# Fitting a minibinder to a DUF551 domain-containing protein

The site on this DUF551 domain-containing protein poses a mixed chemical problem. Oily side chains lie among charged groups and exposed backbone, and a partner that covers them must compensate for the water it strips from the polar atoms. Here that partner is a helical minibinder of 72 residues.

Target sequence: MIHEARHKMSDGFGIDWISVDERLPESKEGQWSKDVIALSDSGDVFKLAFMGGYWQRTQAFIDSGATKVTHWMPLIYPDD

Starting binder: SNDLAGSSPRVRSLMREAMRTAFAFQKGEKGMTKAKALSRLRRLASELSKQPAASDSAREIVESFIRIVKAA

Folding the sequences together gives this model.
């Protein structure tokens, strides 16, 4: 029984904004993570991936004036 | 890829409002009921669909917020 997150995460609200200082998206070495919802220091949200200490720096991210990602959460897809 | 590059101020504002709505619901802010949050998020998704500058990524984010609030 490894790897399975507890059904009752930190808050039980169904939304789990994760601080980059606490946990980063999983990625295999040399590969981008799954896309996530990233909250930046500019107060904007983006769909970004993470790889080896680096957040994807899309043109939207640069244009927003953001300098870093502060929090992230998984994208939630239909339950099918 | 994230298509918010060159996003209009309108799209940016809609996305910020969506994020703040989802966050207010998560924090249990007084007056932010599940029904109110869903209604607001669905309105924002509809407004976003009218924006030529809105990316698929932007729409996908708002839909994720709706799914999270709906399931709560």
């Amino acid at each position: 029984m490894i790897h399975e997150a507890r059904h009752k995460m930190s808050d039980g609200f169904g939304i789990d904004w994760i601080s980059v200082d606490e946990r980063l998206p999983e990625s295999k070495e040399g590969q981008w993570s799954k896309d996530v919802i990233a909250l930046s220091d500019s107060g904007d949200v983006f769909k970004l991936a993470f790889m080896g200490g680096y957040w994807q720096r899309t043109q939207a991210f640069i244009d927003s004036g953001a300098t870093k990602v502060t929090h992230w959460m998984p994208l939630i897809y239909p339950d099918d | 890829s994230n298509d918010l590059a060159g996003s209009s101020p309108r799209v940016r504002s809609l996305m910020r409002e969506a994020m703040r709505t989802a966050f207010a619901f998560q924090k249990g802010e007084k007056g932010m009921t599940k029904a109110k949050a869903l209604s607001r998020l669905r309105r924002l998704a509809s407004e976003l669909s009218k924006q030529p500058a809105a990316s698929d990524s932007a729409r996908e984010i708002v839909e994720s917020f709706i799914r999270i609030v709906k399931a709560a």

Every structure and outcome below is a computed prediction, with no binding experiment behind it. Each step makes substitutions in the template, the best binder so far, and is judged against it. Substitutions carry forward only when a variant becomes the new template.

## Step 1: E60S

How would E60S change engagement with the target? It is predicted to weaken it greatly. Binder Glu60, in helix 3, forms a salt bridge with target Lys47. Serine is short and uncharged, and the variant finds no reliable pose, suggesting that this pairing helps position the helix.

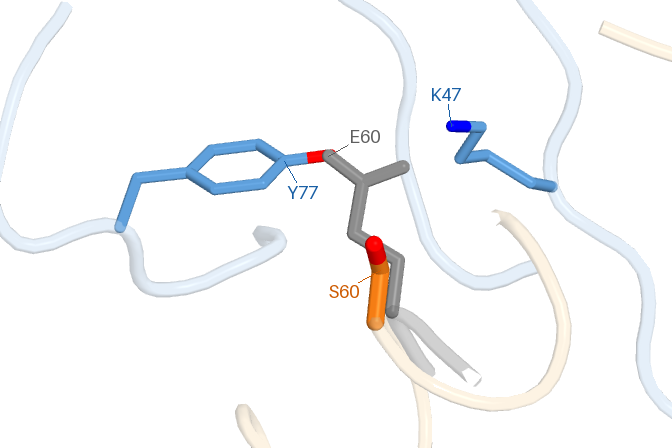
E60S, with the old side chain gray, the new one orange, and target Lys47 and Tyr77 blue. Each close-up shows one of several predicted models, with close polar atoms joined by dashes; the discussion ignores those that don't recur across predictions.

## Step 2: S64F

Does S64F make a better binder? No, the prediction is about the same. Ser64, in helix 3, touches target Leu75 and Ile76 and hydrogen-bonds to the Ile76 backbone. Phenylalanine trades that bond for contact with target Ile37 and Tyr77. The pose shifts, and gains and losses elsewhere may cancel.

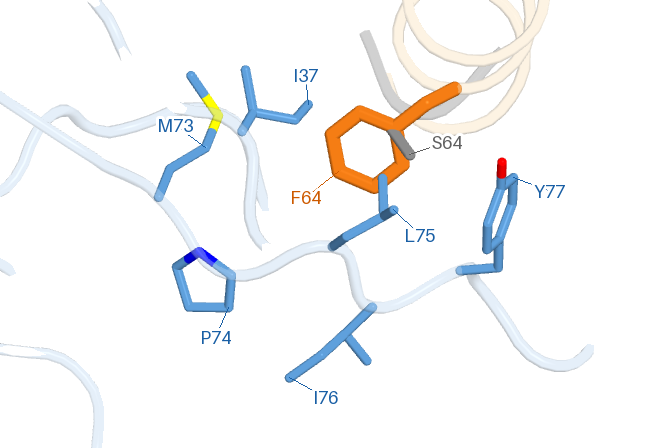
S64F with target Ile37, Leu75, Ile76 and Tyr77.

## Step 3: I61L

What verdict describes the predicted effect of I61L? Decline, and a steep one. Ile61, in helix 3, nestles against target Ile37, Val45, Phe46 and Lys47. Leucine is similarly oily but branches differently, and it yields no dependable pose, so shape probably matters here.

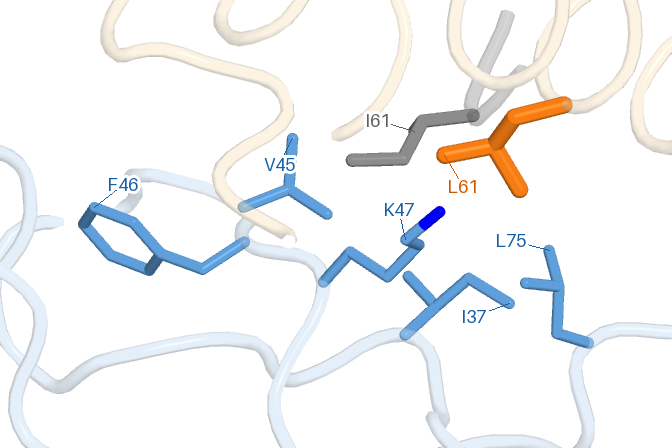
I61L with target Ile37, Val45, Phe46 and Lys47.

## Step 4: S64Q and R67V

Do S64Q and R67V improve recognition of the target? No, modelled recognition worsens. Gln64 keeps serine's contacts and adds target Ile37. Nearby, binder Arg67 lies along target Ile76, Tyr77 and Pro78 and bonds to the Ile76 backbone, whereas valine merely touches Ile76. Either substitution could be responsible.

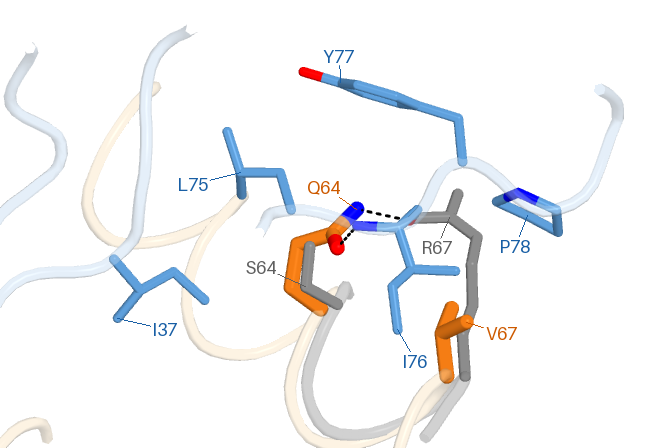
S64Q and R67V with target Ile37, Ile76, Tyr77 and Pro78.

## Step 5: I68T

Is I68T a gain, a loss or a wash? A predicted wash. Ile68, in helix 3, meets target Ile15, Met73 and Ile76. The smaller, more polar threonine keeps only Ile15, and helix 1 also sheds some packing. These losses appear tolerable.

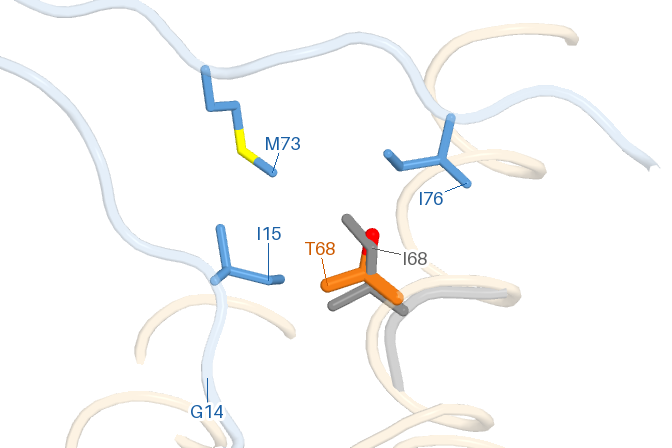
I68T with target Ile15, Met73 and Ile76.

## Step 6: A5G

How does A5G change binding? It leaves expected binding much as it is. Position 5 lies in a binder loop, where neither alanine nor glycine touches the target consistently.

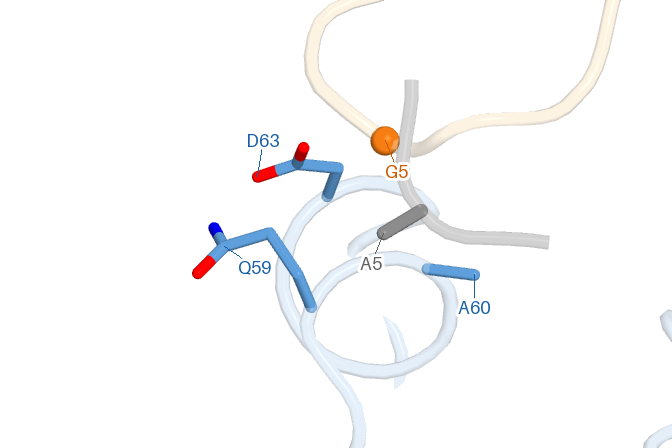
A5G with target Gln59, Ala60 and Asp63.

## Step 7: S64R

How would S64R alter engagement? Computed engagement becomes far weaker. Serine sits against target Leu75 and Ile76, but with arginine no convincing complex emerges. A long, charged side chain probably suits these oily surroundings poorly.

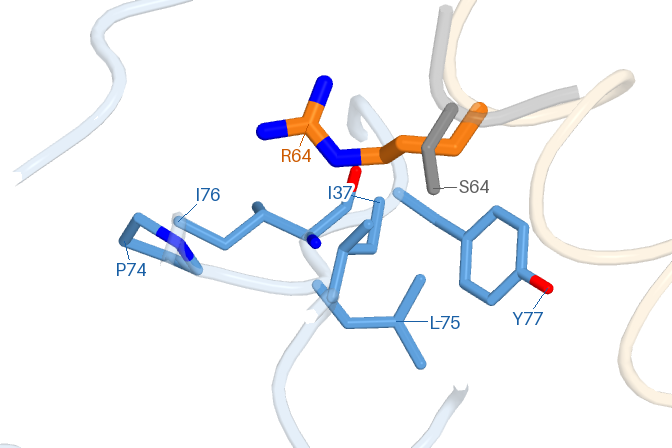
S64R with target Ile37, Leu75, Ile76 and Tyr77.

## Step 8: M19A and F25H

Do M19A and F25H make a better binder? Yes, they are predicted to, and both enter the template. In helix 1, Met19 covers target Trp17, Leu39 and Val45, while alanine reaches only Val45. Phe25 grazes target Phe13, and histidine makes no lasting contact.

Elsewhere, binder Arg16 and Phe23 gain packing, Ile61 loses some, and Gln26 loses its bond to the target Ile15 backbone. This step alone cannot assign credit to either substitution.

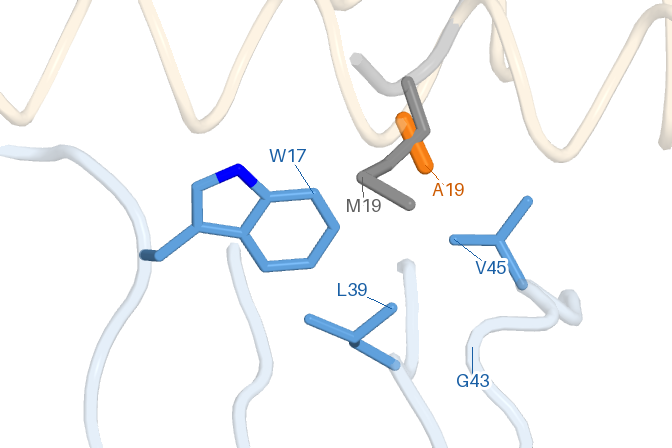
M19A with target Trp17, Leu39 and Val45.

## Step 9: F23V

Does F23V confer improved recognition? No, predicted recognition worsens. Phe23, in helix 1, spans target Trp17, Leu39 and His71. Valine retains only Trp17 and the pose shifts, suggesting that the ring's reach is useful.

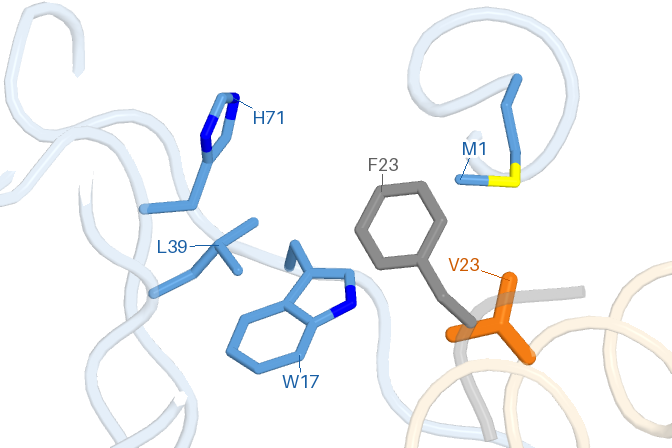
F23V with target Trp17, Leu39 and His71.

## Step 10: R12S and R67Y

Gain, loss or wash for R12S with R67Y? A large computed loss. Arg12, in helix 1, forms a salt bridge with target Asp44 and bonds to the backbone of target Ser64; serine only brushes Asp44. Tyr67 touches target Ile76 but drops arginine's other contacts. The missing charge pair is a plausible cause, though it is not isolated.

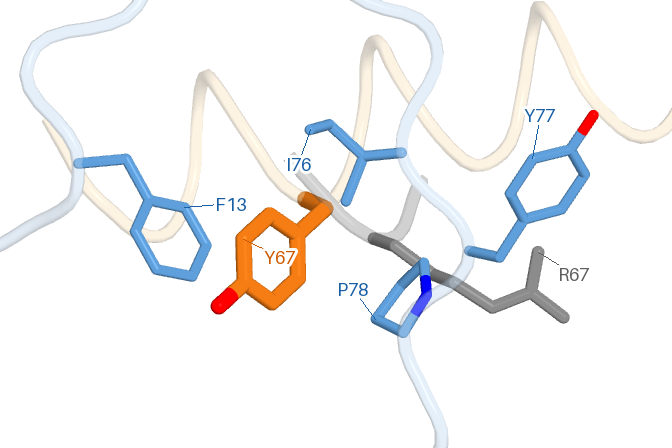
R67Y with target Ile76, Tyr77 and Pro78.

## Step 11: R16H

Briefly, what does R16H do to binding? It severely erodes predicted binding. Arg16, in helix 1, pairs with target Asp44, bonds to the Ser42 backbone and rests against Gly43. Histidine, shorter and mostly neutral, keeps only Gly43, so reach and charge both probably count.

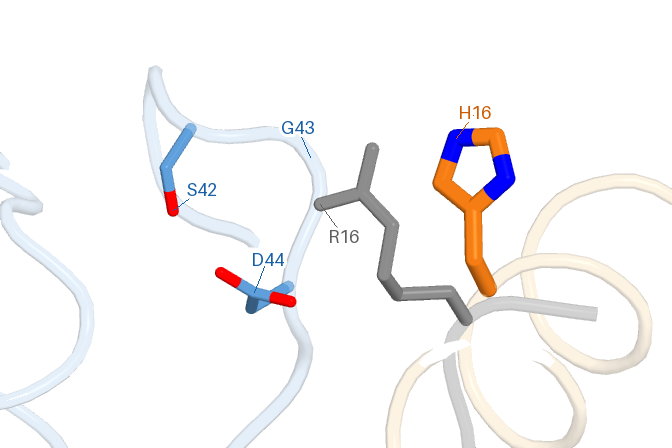
R16H with target Ser42, Gly43 and Asp44.

## Step 12: R67L

How would R67L affect engagement? Modelled engagement is essentially unchanged. Leucine loses the bond to the target backbone but still lies along Ile76, Tyr77 and Pro78. Arginine's contribution here may therefore be mostly packing.

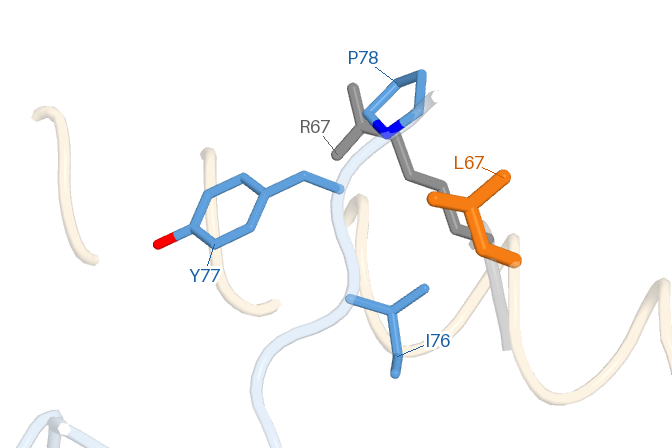
R67L with target Ile76, Tyr77 and Pro78.

## Step 13: A19F and Q26F

Do A19F and Q26F make a better binder? No, a far worse one is predicted. Phe19 extends from target Val45 to Trp17 and Leu39, while binder Phe23 loses packing. Gln26, in helix 1, touches target Asp16 and Trp17 and bonds to the Trp17 backbone; phenylalanine instead meets Asp11 and Ile15. Crowding, the lost bond or both could be responsible.

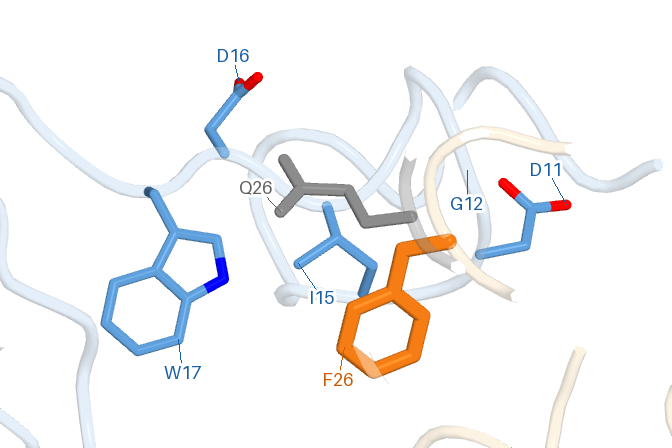
Q26F with target Asp11, Ile15, Asp16 and Trp17.

## Step 14: S64A

What is the expected consequence of S64A? Decline. Without serine's hydroxyl, the bond to the target Ile76 backbone disappears, and alanine only skims Ile37 and Leu75. Binder Arg67 and Ile68 also lose packing against Ile76. Alanine seemingly offers too little surface to compensate.

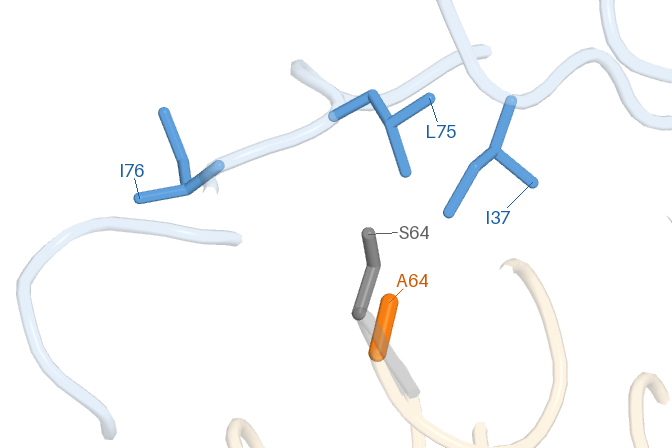
S64A with target Ile37, Leu75 and Ile76.

## Step 15: R16E

Does R16E improve recognition? No, predicted recognition worsens sharply. An acid replaces the positive partner of target Asp44, and no trustworthy pose remains. Repulsion probably compounds the loss of the salt bridge.

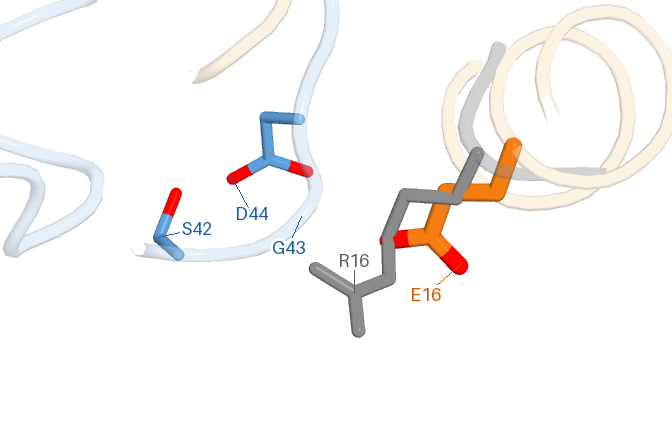
R16E with target Ser42, Gly43 and Asp44.

## Step 16: A19M

Is A19M a gain, a loss or a wash? A predicted gain, giving a new template. Flexible methionine reaches beyond target Val45 to recover Trp17 and Leu39. Binder Gln26 regains its bond to the target Ile15 backbone, although it and Phe23 give up some packing.

The template now differs from the start only by F25H, which points to that substitution as the source of the benefit in step 8. Its contacts do not explain why.

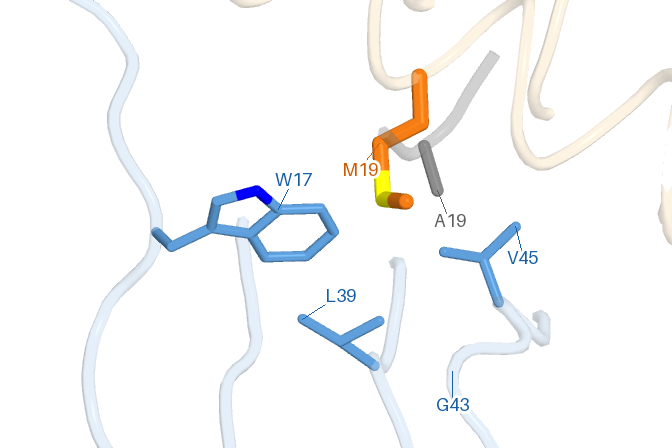
A19M with target Trp17, Leu39 and Val45.

## Step 17: E60S

In short, how does E60S change binding in this template? It badly erodes computed binding. The salt bridge to target Lys47 gives way to a glancing contact with Leu75, reinforcing the inference from step 1.

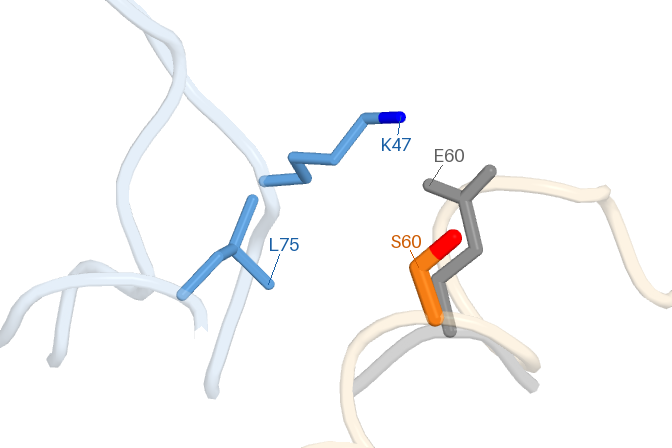
E60S with target Lys47 and Leu75.

## Step 18: S64F

How would S64F change engagement now? It strengthens predicted engagement and joins the template. The ring forfeits serine's hydrogen bond but keeps target Leu75 and Ile76 and adds Ile15, Ile37, Met73 and Tyr77. Binder Ser7 gains hydrogen bonds to target Ala60 and Asp63, while binder Arg67 and Ile68 lose hold of Ile76.

Broader oily contact may now outweigh the losses. Only His25 distinguishes this variant from that of step 2, so a substitution's value can depend on its background.

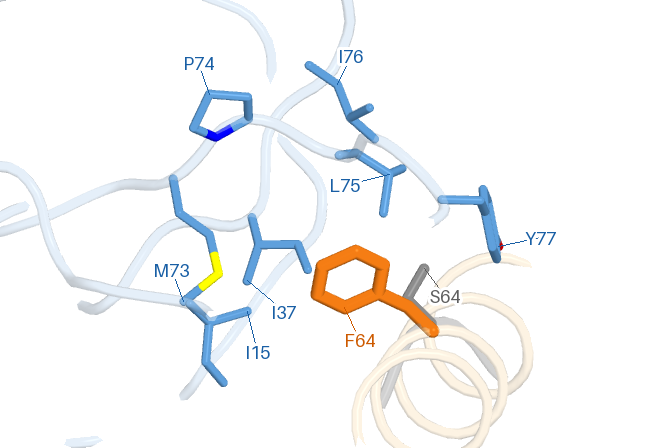
S64F with target Ile15, Ile37, Met73, Leu75, Ile76 and Tyr77.

## Step 19: M19Q and F64L

Do M19Q and F64L make a better binder? No, the modelled binder is far worse and adopts a different pose. Gln19 leaves methionine's patch for target Ile15, Ile37 and Met73, bonding to the Pro74 backbone. Leu64 keeps none of phenylalanine's contacts. The two effects cannot be separated.

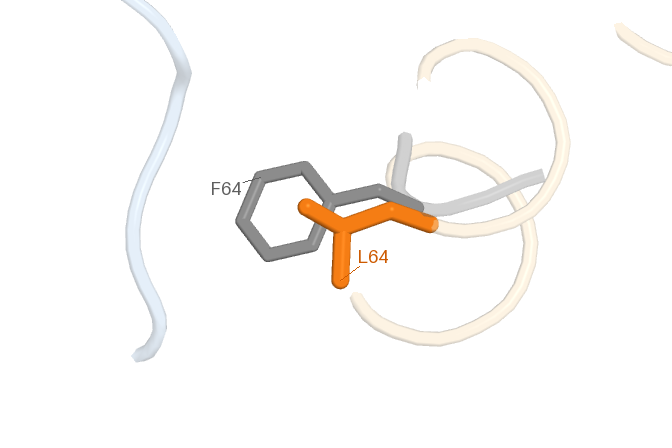
F64L, with the old binder laid onto the new pose and no target residue close enough to draw.

## The resulting design: F25H and S64F

The best design comes from step 18. It carries F25H and S64F, is predicted to be far better than the start, and has a confidently modelled interface.

Final binder: SNDLAGSSPRVRSLMREAMRTAFAHQKGEKGMTKAKALSRLRRLASELSKQPAASDSAREIVEFFIRIVKAA

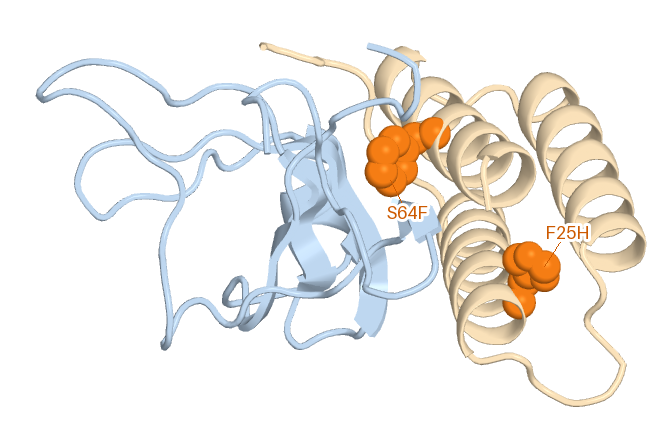
The final complex, with the target pale blue, the binder pale orange, and the F25H and S64F side chains as orange spheres.

## What this target wants

The predictions favor an oily core supported by matched charges. Binder Arg12 and Arg16 pair with target Asp44, and binder Glu60 with target Lys47. The evidence is clearest for Arg16 and Glu60, which are each changed alone.

In the binder's core, they favor methionine at 19, an aromatic ring at 23 and isoleucine at 61. Position 64 appears to need either serine's hydrogen bond or phenylalanine's broad packing, with phenylalanine ahead when His25 is present. Binder Gln26 supplies a bond to the target backbone, while positions 67 and 68 tolerate leucine and threonine, respectively.

The predictions argue against removing or reversing the paired charges, shrinking Phe23, swapping Ile61 for leucine, or placing arginine or alanine at 64.